# Designing an antibody Fv against a WYL domain-containing protein

The target is a WYL domain-containing protein from Chryseobacterium.

Target sequence: MKKDFYLTRYALIIKRLESSPATYSQLEDYLLNSFEFQDAGIKSYSIRTLQRDIREISDLFNLSIHNKKKGDNRYYIESRPTMEVDEYNQKQPQQEKD

Starting Fv, with VH and VL each numbered sequentially: VH: QVQLQESGPGLVAPSQSLSITCTVSGFSLTDYNVNWVRQPPGKGLEWLGMIRDSGSTYYNSALKSRLSISKDNSKSQVFLKMNSLHTDDTARYYCARSDKLLLAYWGQGTTVTVSS VL: DIVLTQSPASLSASVGETVTITCRASGNVYNFLAWYQQKQGKSPQLLVYYARKLADGVPSRFSGSGSGTQYSLKINSLQPDDFGSYYCQHIFEYPLTFGGGTKLEIK

Folding the sequences together gives this model.
């Protein structure tokens, strides 16, 4: 198994979200159709893995990816580096199970 | 103990090919990626390419037409081949193991001089 | 390809001073950035990764900062052992290019 592949996966997630917010299904499709996933022979990507990847991206790279719980649950990169008084962080205690 | 050691020809004539072997120990090539990096005398580091644990290869864009990286997992060896050498290819050549794409373990490097 | 431009190319400083080296990327690398130290005649060593995390055994007087396209390495209270060359590298996408380097010399 590819020990360092998850870093390639993180970069791909970020690249996909640069252009527009995406649902889990859109992220899954983007990743599975990428050259990197096909070259590695990886054929699945679960929402549980996405949720873990989002936490790791935040922890390792200090980059926040949030999802809108209303509608179709699209994920997006928070473009603001500073914490504001009405911190959206207090809105993060979401269930992580699927 | 993680170790990498480069072995190369020392002196090579222009227009010929360069072959360098990186022999690794303390880890399996099926588990880690290996990078090649060179440094011309008195100059900076230049990433040449990487072979992944899977065997997939990635190359420096300017050099990719002349580079080939391969490996033999059972012999713990990674190979760099560069064709059509120029005197500008004179450099110290390093192999380095990636840890999460970070080059945490480096060989001592081997100097290759391209000269008539 | 993402190009990394380091500045200054060279720098002289005294023991005890604080110095800052910069690395500018031609595109966003999202903190997928590492710093390496290379002492004269030696192989490079990983110093900082993911823009701001210290590699094992690196003294806390080293710190990395930045985001987006602008990154810095700061060395507080320079020690004799800190003189040498410093390189940034991004790991966001292939090719995994290095910056041109900064040579730090003793004044």
């Amino acid at each position: 198994m590819k020990k360092d592949f998850y870093l390639t996966r993180y970069a791909l997630i970020i690249k996909r979200l640069e252009s527009s917010p995406a649902t889990y299904s859109q992220l899954e499709d983007y990743l599975l159709n990428s050259f990197e996933f096909q070259d590695a022979g990886i054929k699945s990507y679960s929402i549980r893995t996405l949720q873990r990847d989002i936490r790791e991206i935040s922890d390792l790279f200090n980059l926040s990816i949030h999802n809108k719980k209303k509608g179709d649950n699209r994920y997006y990169i928070e473009s603001r580096p500073t914490m504001e008084v009405d911190e959206y962080n207090q809105k993060q205690p979401q269930q992580e199970k699927d | 103990q993680v170790q990498l050691q480069e072995s190369g020809p020392g002196l090579v004539a222009p227009s010929q090919s360069l072959s360098i072997t990186c022999t690794v120990s303390g880890f399996s090539l099926t588990d880690y990626n290996v990078n090649w990096v060179r440094q011309p005398p008195g100059k900076g580091l230049e990433w040449l390419g990487m072979i992944r644990d899977s065997g997939s290869t990635y190359y420096n864009s300017a050099l990719k037409s002349r580079l080939s990286i391969s490996k033999d997992n059972s012999k713990s060896q990674v190979f760099l081949k560069m064709n059509s050498l120029h005197t500008d290819d004179t450099a110290r050549y390093y192999c380095a193991r990636s840890d999460k794409l970070l080059l945490a373990y480096w060989g001592q490097g081997t100097t290759v001089t391209v000269s008539s | 390809d993402i190009v990394l431009t380091q500045s200054p190319a060279s720098l002289s400083a005294s023991v005890g001073e604080t110095v800052t080296i910069t690395c500018r990327a031609s595109g966003n690398v999202y903190n997928f950035l590492a710093w390496y130290q290379q002492k004269q005649g030696k192989s490079p060593q990983l110093l900082v990764y993911y823009a701001r995390k210290l590699a094992d055994g690196v003294p806390s007087r080293f710190s990395g900062s930045g985001s987006g396209t602008q990154y810095s390495l700061k060395i507080n209270s320079l020690q004799p052992d800190d003189f040498g060359s410093y390189y940034c590298q991004h790991i966001f996408e292939y090719p995994l290019t290095f910056g041109g380097g900064t040579k730090l010399e003793i004044k």

Every structure here is predicted, and each binding outcome is computed from the modelled interface rather than measured.

## CDR-L3 and the heavy-chain loops

Round 1. What does VL F92Q, an amide in place of an aromatic ring in CDR-L3, do to the starting design?

Result: Predicted binding is far weaker. VL Phe92 lies against target Ala11, Ile14 and Lys15, and with glutamine the complex cannot be modelled reliably. This helical surface probably needs a broad nonpolar partner. The starting design remains the incumbent.

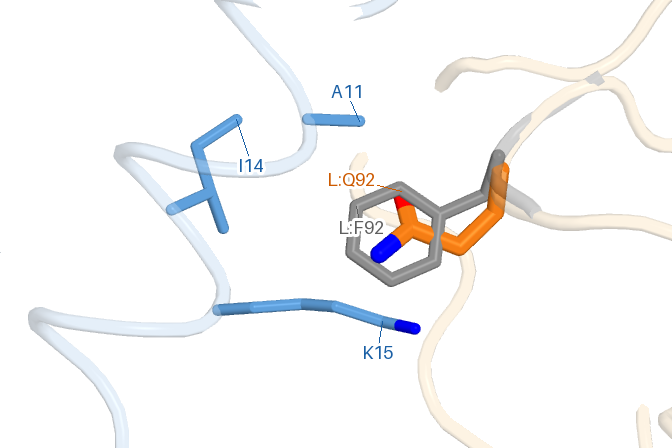
VL F92Q beside target Ala11, Ile14 and Lys15, with the old side chain gray, the new one orange and target residues blue. Here and below, any dashes link polar atoms that lie close in one sampled model; the text goes by what most predictions agree on, which may be fewer bonds.

Round 2. How does VH Y32D, which puts an acid in CDR-H1, fare?

Result: Predicted binding is essentially unchanged. Tyrosine and aspartate both only graze target Lys3. A salt bridge appears between VH Arg52 and target Asp4 but brings no net gain, and the swap is not kept.

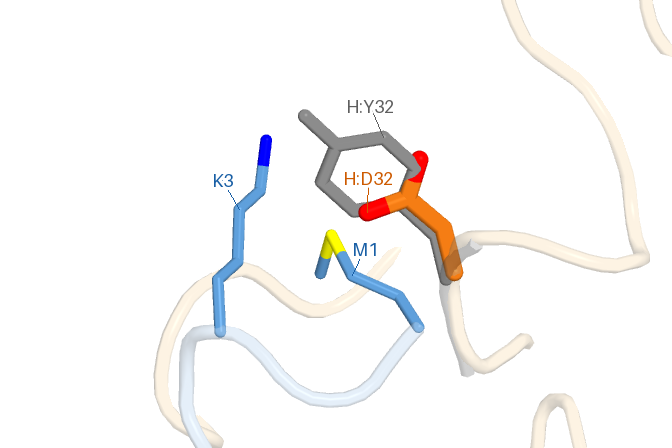
VH Y32D with target Met1 and Lys3.

Round 3. What about the opposite charge, VH Y32K?

Result: The variant scores about level with the incumbent, which stays. The new lysine sits near the like charge of target Lys3. Meanwhile VH Asn33 gains a hydrogen bond to target Asp4, and VH Leu101 loses its packing against target Leu7. Tolerance of either charge suggests that VH position 32 is peripheral.

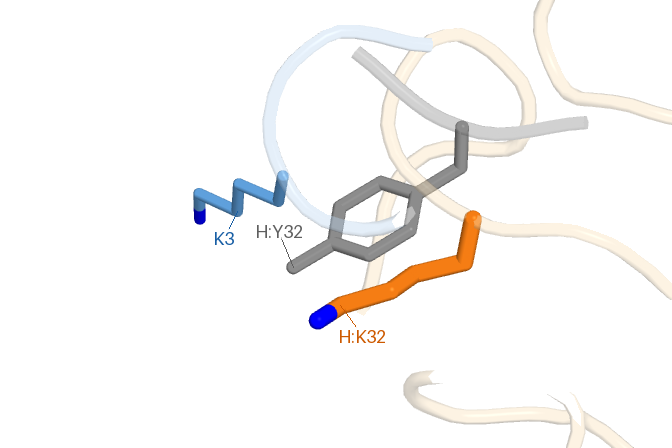
VH Y32K with target Lys3.

Round 4. VH L101I exchanges leucine for its isomer in CDR-H3. What follows?

Result: Predicted affinity is much lower, and the swap is dropped. VH Leu101 rests against target Leu7, whereas the variant has no dependable placement. Isoleucine branches closer to the backbone, which may crowd the loop or spoil the fit despite similar hydrophobicity.

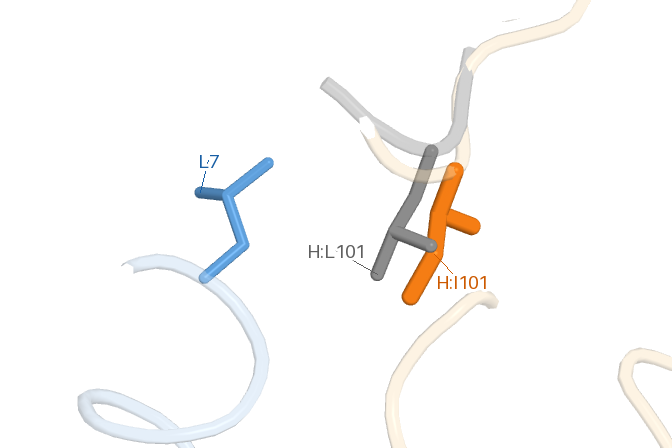
VH L101I with target Leu7.

## The CDR-L1 aromatics

Round 5. What happens with VL F32H, one ring for another?

Result: The modelled interaction gets far weaker, so phenylalanine stays. VL Phe32 nestles among target Tyr10, Ala11, Ile14 and Phe61, and histidine leaves the binding arrangement uncertain. Its smaller, polar ring is presumably a poor match for this hydrophobic patch.

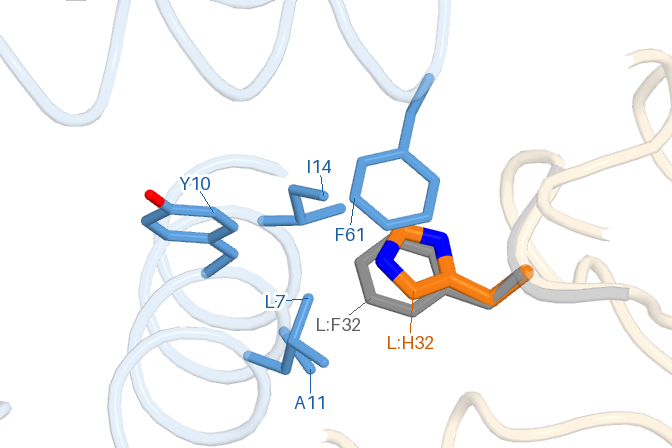
VL F32H with target Leu7, Tyr10, Ala11, Ile14 and Phe61.

Round 6. How does VL Y30N, a shorter polar side chain, compare?

Result: It scores far below the incumbent and is discarded. VL Tyr30 covers target Ile14 and Leu63 while hydrogen-bonding to target Glu18. No convincing complex emerges with asparagine, which probably lacks both the reach and the nonpolar surface for that double role.

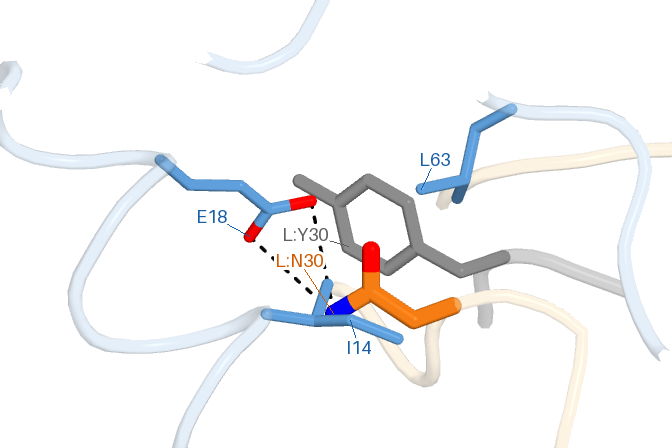
VL Y30N with target Ile14, Glu18 and Leu63.

## Around the target's N-terminus and hydrophobic face

Round 7. What is the effect of VH N33H in CDR-H1?

Result: Predicted binding is reduced, and the incumbent stands. VH Asn33 only brushes target Asp4, while histidine forms a hydrogen bond to it. The contacts therefore do not explain the loss, though accommodating the ring may cost more than the bond returns.

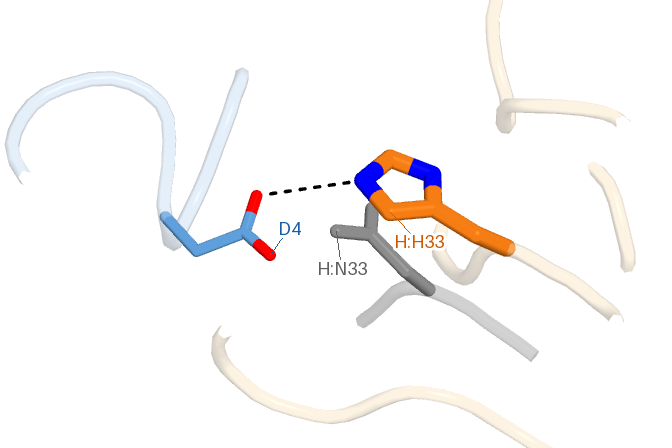
VH N33H with target Asp4.

Round 8. VH D53E/VL Y50A lengthens an acid in CDR-H2 and removes a ring from CDR-L2. What is the net effect?

Result: Predicted affinity is about the same, and neither swap is kept. VH Asp53 hydrogen-bonds to the backbone of target Lys3, whereas glutamate leans on target Met1. VL Tyr50 contacts target Leu60 and Phe61, and alanine retains only Phe61. VH Lys100 also gains a hydrogen bond to target Tyr6. The swaps may each be neutral or may offset one another.

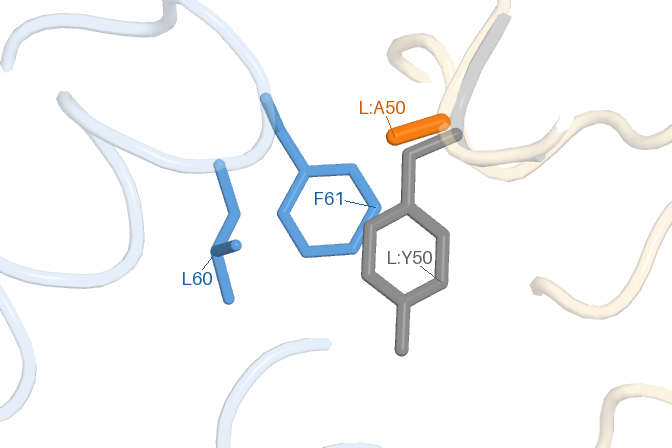
VL Y50A with target Leu60 and Phe61.

Round 9. What comes of VL F32L/F92L, which puts leucines in CDR-L1 and CDR-L3?

Result: Predicted binding is sharply reduced, and both phenylalanines stay. The rings share target Ala11 and Ile14, and without them the Fv cannot be placed with confidence. Hydrophobicity alone seems insufficient at one or both sites, but the pair does not reveal which.

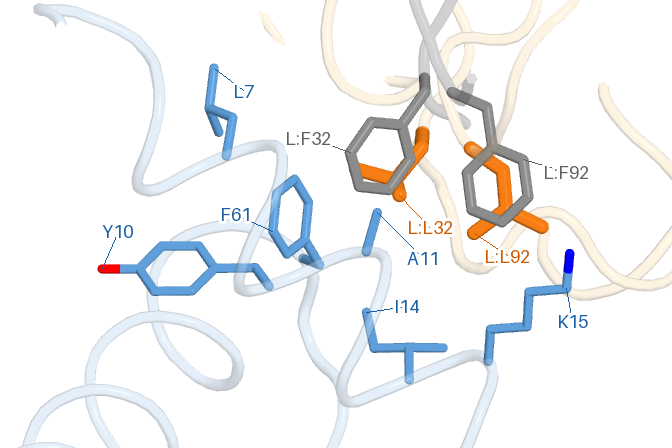
VL F32L/F92L with target Leu7, Tyr10, Ala11, Ile14, Lys15 and Phe61.

Round 10. How does VH N33S/VL R52N, shortening side chains in CDR-H1 and CDR-L2, fare?

Result: Predicted binding is improved, and this variant becomes the incumbent. VH Ser33, like asparagine, only skims target Asp4. VL Arg52 grazes target Asn62, while its replacement has no consistent contact. These contacts do not explain the gain, and neither swap can take the credit alone.

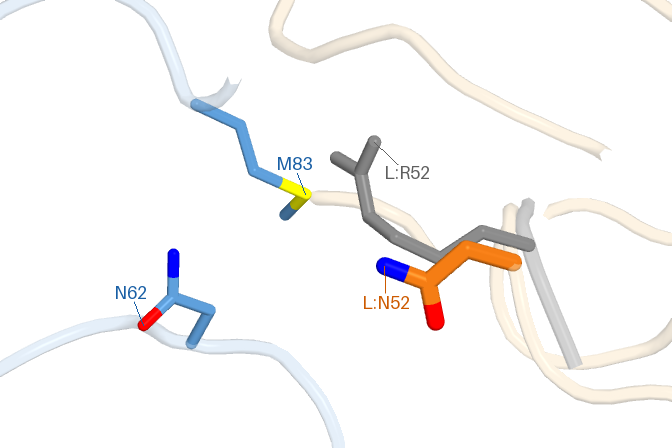
VL R52N with target Asn62 and Met83.

Round 11. What does VH S33V do to this new incumbent?

Result: The modelled interaction gets much weaker, so serine is retained. Both side chains make only marginal contact with target Asp4, leaving the cause unclear. Taken with histidine's result, this suggests a preference for compact polar residues. Valine would put branched, nonpolar bulk beside a charged group.

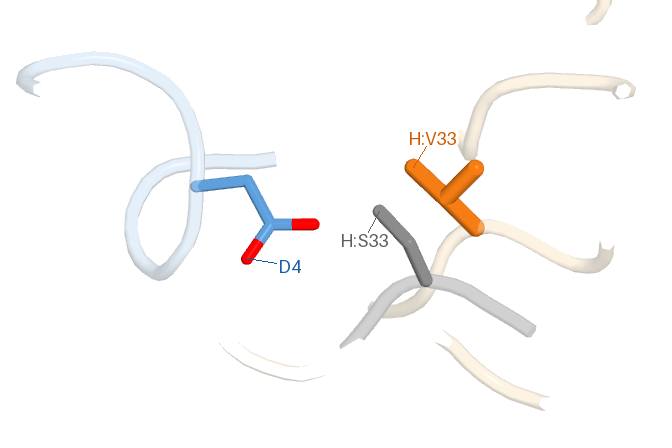
VH S33V with target Asp4.

## CDR-H3 and the neighbouring loops

Round 12. What happens when VH S54I/L101I places isoleucines in CDR-H2 and CDR-H3?

Result: The pair scores far below the incumbent and is set aside. VH Ser54 lightly touches target Asp39 and VH Leu101 meets target Leu7, but the variant yields no trustworthy complex. VH L101I alone caused a large drop in round 4, so it could account for this one. The effect of VH S54I remains unknown.

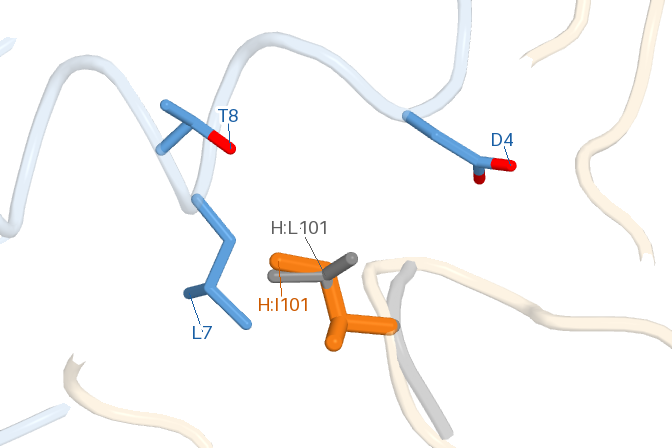
VH L101I with target Asp4, Leu7 and Thr8.

Round 13. How does VH D99T/VL F92L, spanning CDR-H3 and CDR-L3, compare?

Result: Predicted affinity is far lower, and neither swap is adopted. VH Asp99 has only a glancing contact with target Asp4, while VL Phe92 covers target Ala11, Ile14 and Lys15. The variant's placement is uncertain. Losing the ring is the likelier cause, given rounds 1 and 9, although the aspartate could help shape its loop.

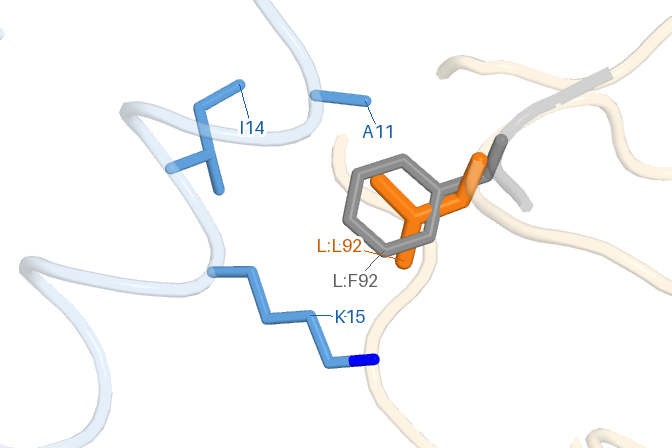
VL F92L with target Ala11, Ile14 and Lys15.

Round 14. VH K100S replaces a long, charged CDR-H3 side chain with a short, neutral one. What follows?

Result: Predicted binding is stronger, and the swap joins the incumbent. Both residues contact target Leu7 and hydrogen-bond to target Asp4 through their own backbone, so the contacts offer no clear explanation. Serine may help by removing a flexible positive charge near the target's lysine-rich N-terminus.

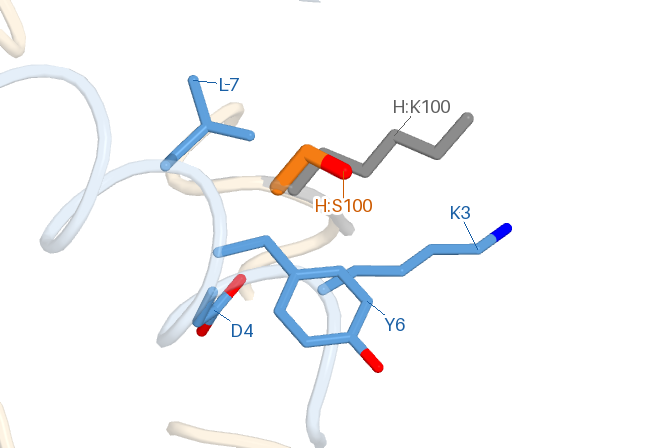
VH K100S with target Lys3, Asp4, Tyr6 and Leu7.

Round 15. What is the effect of VL L96Y, a larger side chain in CDR-L3?

Result: The variant scores above the incumbent and replaces it. VL Leu96 makes no lasting target contact, while tyrosine just reaches target Thr8. So light a touch hardly explains the gain, but the ring may also fill space or support adjacent loops.

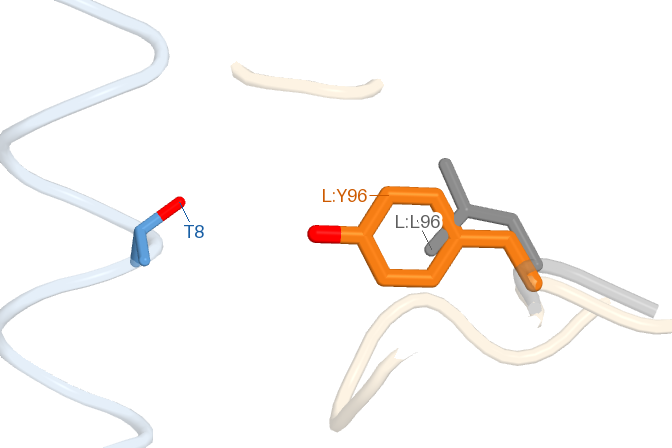
VL L96Y with target Thr8.

## The whole interface

The best design carries VH N33S/K100S and VL R52N/L96Y. Its predicted binding is far stronger than that of the starting Fv, and its interface is modelled with confidence.

Final sequence: VH: QVQLQESGPGLVAPSQSLSITCTVSGFSLTDYSVNWVRQPPGKGLEWLGMIRDSGSTYYNSALKSRLSISKDNSKSQVFLKMNSLHTDDTARYYCARSDSLLLAYWGQGTTVTVSS VL: DIVLTQSPASLSASVGETVTITCRASGNVYNFLAWYQQKQGKSPQLLVYYANKLADGVPSRFSGSGSGTQYSLKINSLQPDDFGSYYCQHIFEYPYTFGGGTKLEIK

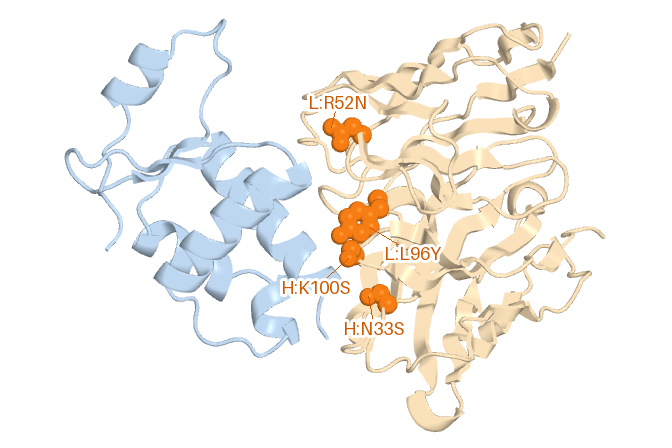
The final complex, with the target pale blue, the binder pale orange and side chains that differ from the start as orange spheres.

The predictions favor aromatic residues over the target's helical hydrophobic face. VL Tyr30, Phe32 and Phe92 converge on target Ile14, and the tyrosine also hydrogen-bonds to target Glu18. Around them, VL Asn31, Tyr50 and Lys53 cover the patch at target Leu60 and Phe61, and VL Glu93 forms a salt bridge with target Lys15. None of these outer positions is tested alone.

Near target Asp4 and Leu7, the models favor small polar residues at VH 33 and 100, and leucine at VH 101. In the final complex, VH Ser33 hydrogen-bonds to target Asp4, as do the backbones of VH Ser100 and Leu101, and the latter two residues also lie against target Leu7. VH Ser54 and Ser56 hydrogen-bond to target Asp39, while VH Tyr58 rests on target Phe35. At VL 96, tyrosine is preferred to leucine.

The predictions argue against trading the central VL rings for smaller polar or aliphatic side chains, placing histidine or valine at VH 33, or using isoleucine at VH 101. An extra hydrogen bond or salt bridge does not by itself ensure stronger predicted binding.